Q: The target is a LytTR family DNA-binding domain-containing protein from Bacillota: MSRFYTANKRLYCETTTGTCLVHSHLHTLMDQLPPHQFLRISSSEIVRIACVKNFTLTKWGSFQVNLTTGTTTYASRRYTQQIRKAAQL

The starting design is a 67-residue minibinder: QIEKLSKKIRKKILKLLDGKDVSLEELIKELKKDGATKKDIKIIKKIAEPNPPLYQFVIKFYINQAA

Predicted starting complex, target first:
């Protein structure tokens, strides 16, 4: 599995074989996940750190995150700044 | 600092971390097996130092910037 995200008030898990509905909430899930393996990148999305292929800082102040699955997603500006400060980027 | 690592070492790091939850200690152990020097290891540790739990994220960021 590569990420969890909300869409249409539902929580999904993206895997190599597809997308599954998760019967939980993003906040609850973040508290249960191994904290060194997962990173919250927005109010609606958590990514697995090992599945980040690369990322760049856009001119709008958000990370564009490319996952090993081929998915491109974006960190919000607020989470981008938190990550930059925490990692001294 | 990351550009002081050879392209061979940078490529090996990306291969070891591709989709794998590898600890920094395990990464260093594997790199030493592939001929990474003490200087190389010092650079990797310094990059990871500010936030060790996020080391994979930080190392991948710098390697991709240097490419």

Where do they meet?

A: At a hydrophobic patch formed by target Leu39, Ile49, Val52, Phe55, Phe63, Ile83 and Leu89, bordered by polar groups. Binder helix 4 lays Phe57 and Phe61 against it, while binder loops reach the edges. All structures and outcomes here are computed, with effects inferred by comparing predicted interfaces rather than measured.

Q: In the first trial, is tyrosine in place of Phe61, with glutamine in place of Asn64, an upgrade for binding?

A: Yes, a predicted upgrade, and it becomes the parent sequence, the design that mutations build on. Both positions are in helix 4. Tyr61 keeps the ring's packing against target Phe55 and Leu89. Gln64 still meets target Asn54 and, perhaps through its longer reach, adds a hydrogen bond to the target's Phe55 backbone. Neither mutation can be credited alone.

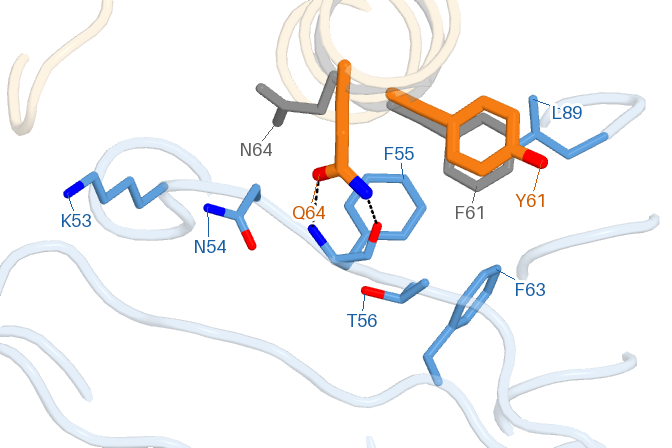
Tyr61 and Gln64 near target Asn54, Phe55 and Leu89, with old side chains gray, new ones orange and target residues blue. Here and below, any dashes link polar atoms that lie close in one sampled model; the description keeps to bonds found in a majority of the models.

Q: Suppose someone put threonine in place of Phe57 and asparagine in place of Gln64. Would that be an upgrade?

A: No, a large predicted downgrade, with no reliable pose. Phe57 covers target Leu39, Val52, Phe55 and Ile83, and threonine may be too small and polar for them. Shortening Gln64 also risks its hydrogen bond.

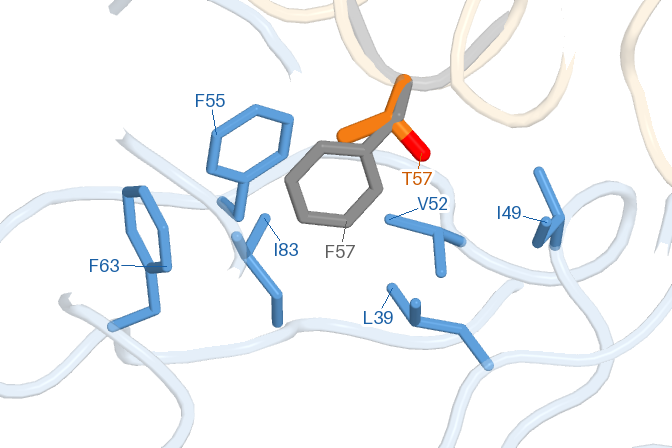
Thr57 overlaid on the parent pose, near target Leu39, Val52, Phe55 and Ile83.

Q: Will the target be bound less tightly with asparagine in place of Asp21 and isoleucine in place of Leu54?

A: Yes, far less tightly in the prediction, which cannot place the binder confidently. Both are loop positions. Asparagine lacks the charge behind Asp21's salt bridge to target Arg48, and isoleucine branches closer to the backbone where Leu54 meets target Ala87. Either could be responsible.

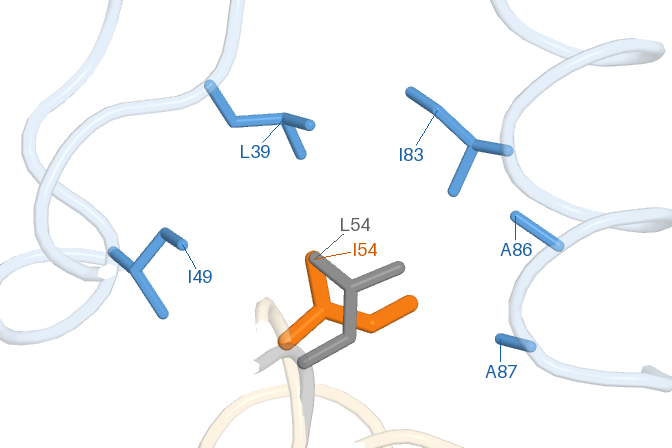
Ile54 overlaid on the parent pose, near target Leu39, Ala86 and Ala87.

Q: Good or bad for binding: glutamine in place of Pro50, tyrosine in place of Asn51 and valine in place of Tyr61?

A: Bad, as modelled, and the pose is uncertain. In the parent's loop, Pro50 rests on target Gln88 and Asn51 hydrogen-bonds to the target's Ala86 backbone. Both contacts are at risk, and valine probably cannot span target Phe55 and Leu89 as Tyr61 does.

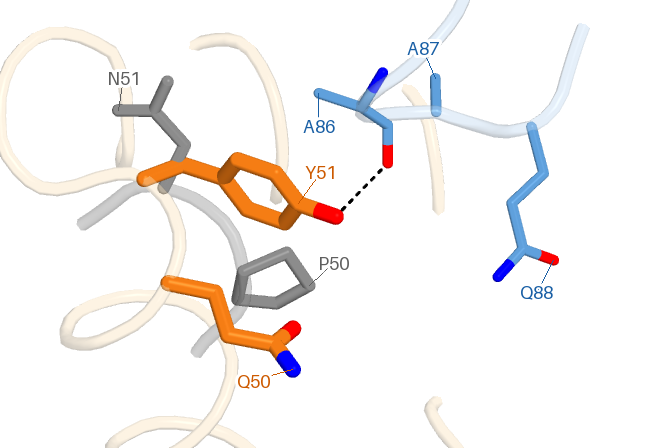
Gln50 and Tyr51 beside target Ala86, Ala87 and Gln88.

Q: Is valine in place of Gly19, with tyrosine in place of Gln56 and tryptophan in place of Val58, an improvement or a regression?

A: A predicted regression, without a dependable pose. Loop residue Gly19 shares a backbone hydrogen bond with target Ala50, which valine might distort. In helix 4, Gln56 grazes target Ile49 and Ala50 while Val58 meets target Ala87, and large rings may not fit there.

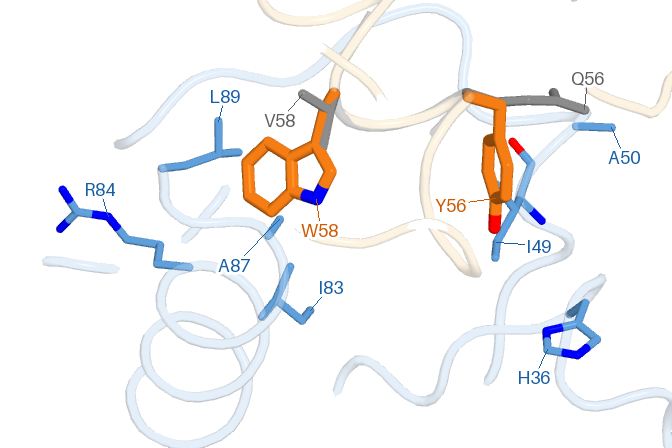
Tyr56 and Trp58 overlaid on the parent pose, near target Ile49, Ala50 and Ala87.

Q: Is leucine in place of Asn51, with tyrosine in place of Pro53, an upgrade over the parent sequence?

A: No, it's a computed downgrade. Leucine's side chain cannot supply Asn51's hydrogen bond to target Ala86, and tyrosine replaces a rigid loop residue lying against target His36. With no trustworthy pose, the contacts cannot separate the two.

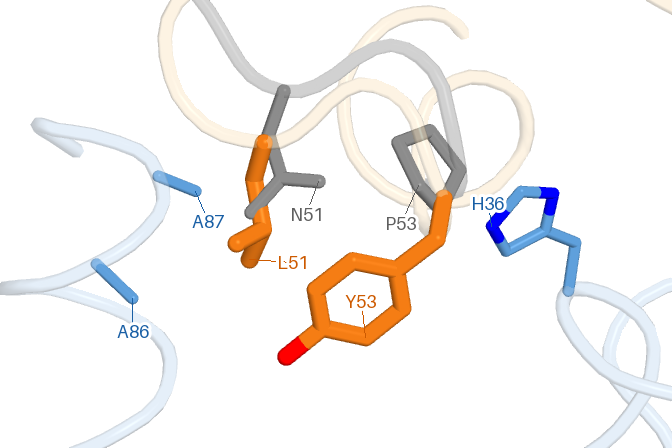
Leu51 and Tyr53 with target His36, Ala86 and Ala87.

Q: Suppose the binder had methionine in place of Phe57 and histidine in place of Gln64. An upgrade?

A: No, a steep predicted downgrade, leaving the binder's placement unclear. Flexible methionine may fill the hydrophobic patch less firmly than the ring, and histidine may miss Gln64's hydrogen bond to target Phe55.

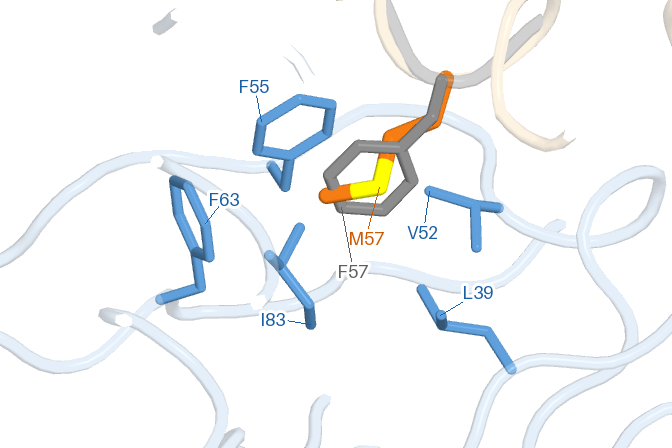
Met57 overlaid on the parent pose, near target Val52, Phe55 and Ile83.

Q: Will binding be weaker with methionine in place of Leu17 and glutamate in place of Gln56?

A: Yes, it is predicted to be much weaker, with no settled pose. Leu17, in helix 1, only brushes target Ala50, and Gln56 only brushes target Ile49 and Ala50. Such light contacts don't explain the drop, though a charge beside nonpolar residues could be costly.

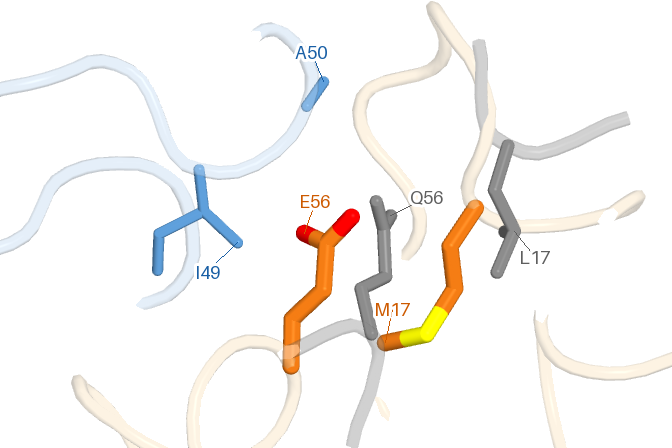
Met17 and Glu56 near target Ile49 and Ala50.

Q: Good or bad: threonine in place of Ser23 and leucine in place of Phe57?

A: Good, by a large predicted margin, and this becomes the parent sequence. Loop position 23 makes no steady contact either way, so Leu57 is the likelier cause. It keeps target Val52, Phe55 and Ile83 but gives up target Leu39. The smaller side chain may let the binder settle differently: Leu54, Gln56 and Val58 gain packing on target Gln82, Ala50 and Ala86 respectively, although Pro50, Asn51 and Tyr62 lose contacts.

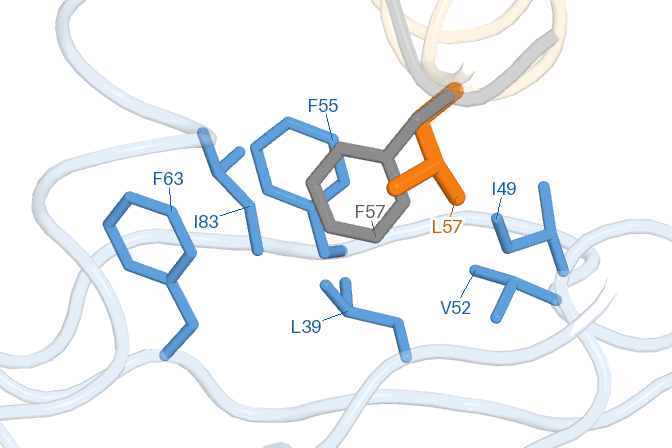
Leu57 among target Leu39, Val52, Phe55 and Ile83.

Q: Is the variant with valine in place of Gly19 and valine in place of Leu54 an improvement or a regression?

A: A large computed regression, with no convincing pose. Leu54 now touches target Leu39, Ile49, Gln82 and Ala86, a spread valine may be too short to cover. Losing glycine could also strain the backbone bond to target Ala50.

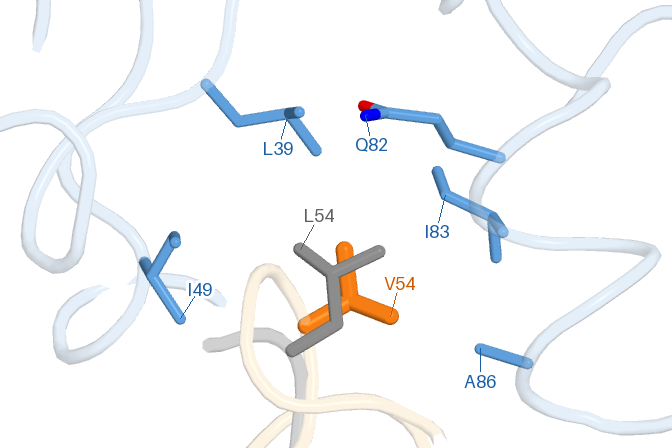
Val54 overlaid on the parent pose, near target Leu39, Ile49, Gln82 and Ala86.

Q: Are tyrosine in place of Pro53, alanine in place of Val58 and lysine in place of Tyr62 an upgrade together?

A: Yes, a predicted upgrade, and all three enter the parent sequence. Tyr53 keeps target His36 and extends to target Pro35, both rings that suit aromatic packing. In helix 4, Ala58 and Lys62 only skim the target, giving up Val58's packing on target Ala86 and Ala87 and Tyr62's packing and hydrogen bond at target Ala87. The credit is shared, but tyrosine at 53 evidently can fit, so its earlier setback may reflect Leu51 or the different parent.

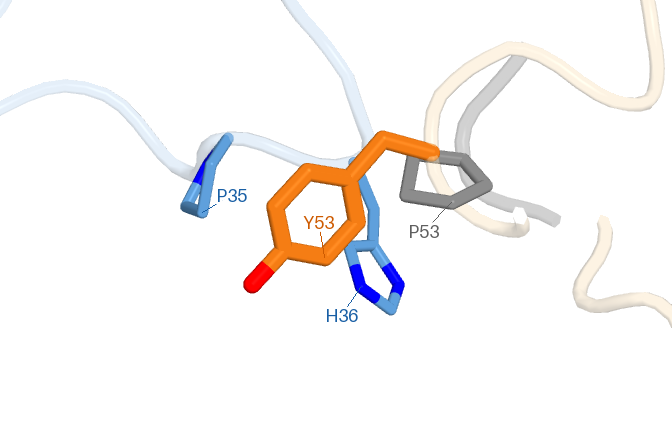
Tyr53 beside target Pro35 and His36.

Q: Suppose lysine goes in place of Pro50 and leucine in place of Gln56. Would that be an upgrade?

A: No, a large modelled downgrade. The packing of position 50 on target Gln88, and of position 56 on target Ile49, fades to a light touch. The binder shifts, and Leu57 loses target Ile49 and Val52, suggesting that changes at the edge can unseat the center.

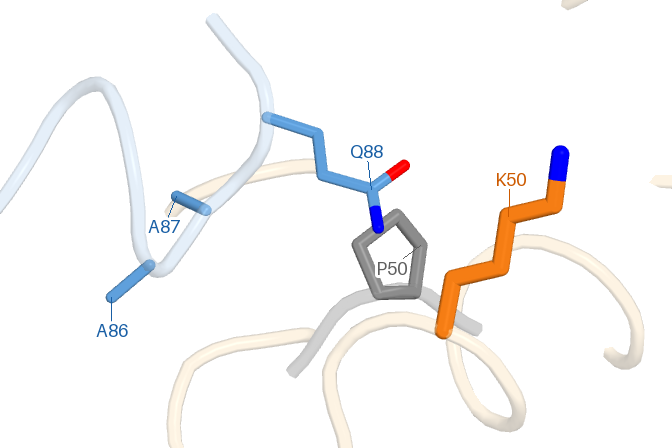
Lys50 near target Ala86, Ala87 and Gln88.

Q: Will the target be held less tightly with glutamate in place of Asp34 and serine in place of Thr37?

A: No, about equally tightly by prediction, so the parent sequence stays. Position 34 in helix 2 and position 37 in a loop have no lasting target contact before or after these conservative mutations.

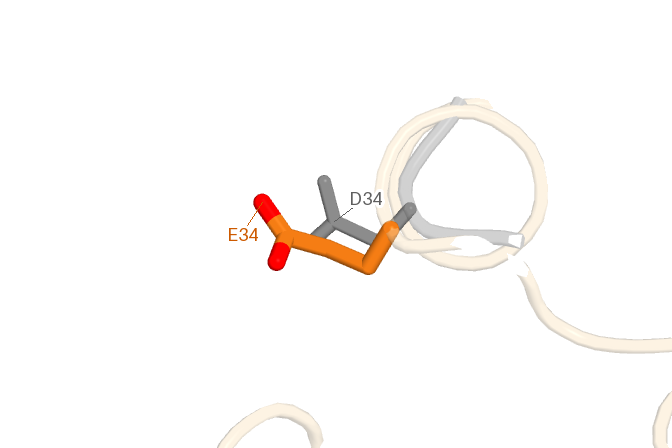
Glu34, with no target residue close enough to draw.

Q: Good or bad: lysine in place of Pro50, valine in place of Leu54 and glutamine in place of Ala66?

A: Very bad, the prediction says. Val54 keeps target Ala87 but trades target Leu39 for Ala86, and Tyr53 loses target Pro35. Lys50 still lies against target Gln88, and position 66 in helix 4 makes no steady contact. Poorer seating of the loop is a plausible cause.

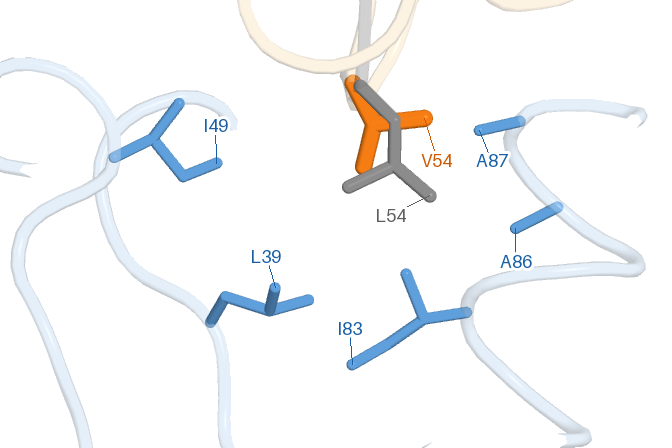
Val54 near target Leu39, Ala86 and Ala87.

Q: For binding, is lysine in place of Pro50 with valine in place of Ala58 an improvement or a regression?

A: A large predicted regression. Val58 regains target Ala87, and Asn51 and Tyr53 gain hydrogen bonds to the target backbone. However, Lys50 hardly reaches target Gln88, Gln56 leaves target Ile49, and Gln64 loses its bond to target Phe55. Lys50 fares poorly with or without packing on Gln88, so proline's stiffness may be what matters, though no trial isolates it.

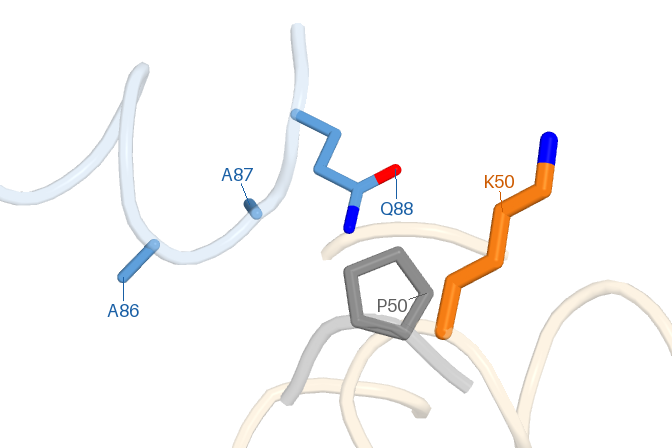
Lys50 alongside target Ala86, Ala87 and Gln88.

Q: Is asparagine in place of Asp18, with valine in place of Leu54 and leucine in place of Gln56, an upgrade?

A: No, it's a major computed downgrade. Loop position 18 makes only glancing contacts either way. Val54 again loses target Leu39, and Leu56 merely grazes target Ile49. Despite some new contacts elsewhere, Tyr53 loses target His36 and Leu57 loses target Ile49 and Val52, the latter pair echoing the other Leu56 trial.

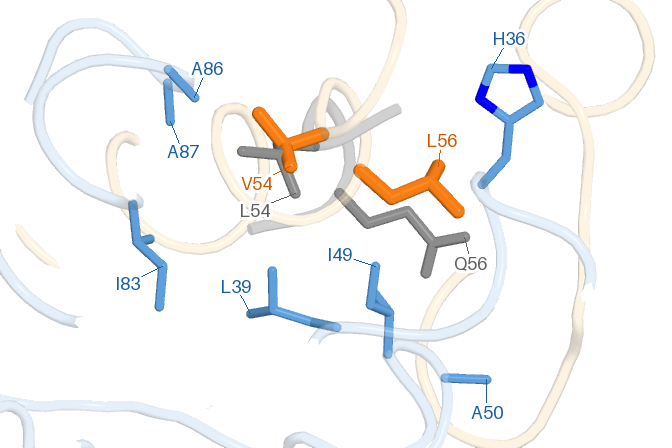
Val54 and Leu56 near target His36, Leu39, Ile49 and Ala87.

Q: Suppose someone put glutamate in place of Asp34 and lysine in place of Gln56. An upgrade?

A: No, a predicted downgrade. Glu34 has no steady contact and was part of a neutral trial, which points to Lys56. It meets target Ile49 just as glutamine does, so the contacts give no explanation, but its charge may be unwelcome.

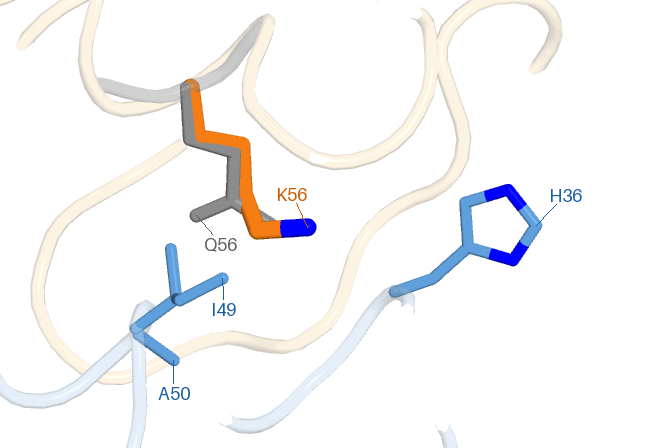
Lys56 near target His36, Ile49 and Ala50.

Q: Will binding be looser with glutamate in place of Lys20 and phenylalanine in place of Leu57?

A: Yes, far looser as modelled. Loop position 20 only brushes target Ala50 either way. Phe57 loses target Ile49 while adding target Leu39, Phe63, Ile83 and Leu89, so touching more need not mean fitting better. This agrees with the earlier result for leucine, although the charge reversal at 20 could contribute.

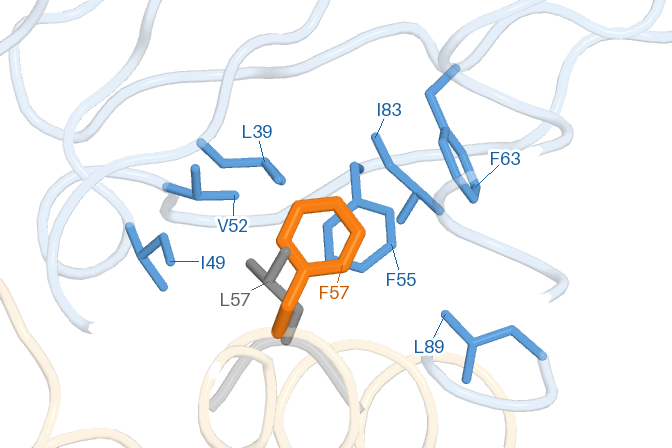
Phe57 among target Leu39, Ile49, Val52, Phe55, Phe63, Ile83 and Leu89.

Q: Which design is best overall?

A: The one carrying Thr23, Tyr53, Leu57, Ala58, Tyr61, Lys62 and Gln64, which has a confidently modelled interface and is predicted to bind far better than the start: QIEKLSKKIRKKILKLLDGKDVTLEELIKELKKDGATKKDIKIIKKIAEPNPYLYQLAIKYKIQQAA

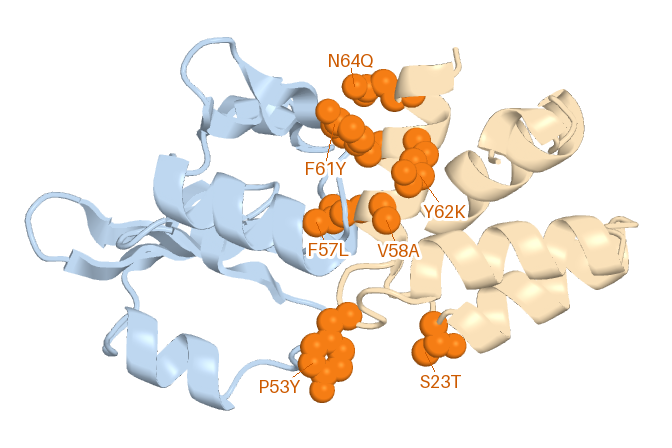
The final complex, with the target pale blue, the binder pale orange and side chains that differ from the start as orange spheres.

Q: What does this target want from a binder?

A: The predictions favor a well-fitted hydrophobic center on helix 4: leucine at 57 against target Ile49, Val52 and Phe55, and an aromatic ring at 61 against target Phe55, Phe63 and Leu89. In the preceding loop, they favor Pro50 by target Gln88, Tyr53 over target Pro35 and His36, and Leu54 reaching target Leu39 and Ala87.

Around these, they favor an uncharged glutamine at 56, a salt bridge from Asp21 to target Arg48, and hydrogen bonds from Gly19, Lys60 and Gln64 to the target backbone at Ala50, Val52 and Phe55 respectively.

They disfavor designs with threonine, methionine or phenylalanine at 57, valine or isoleucine at 54, lysine at 50, valine at 19, or a charged or bulky hydrophobic residue at 56. Because every trial combines mutations, each of these single-position preferences remains an inference.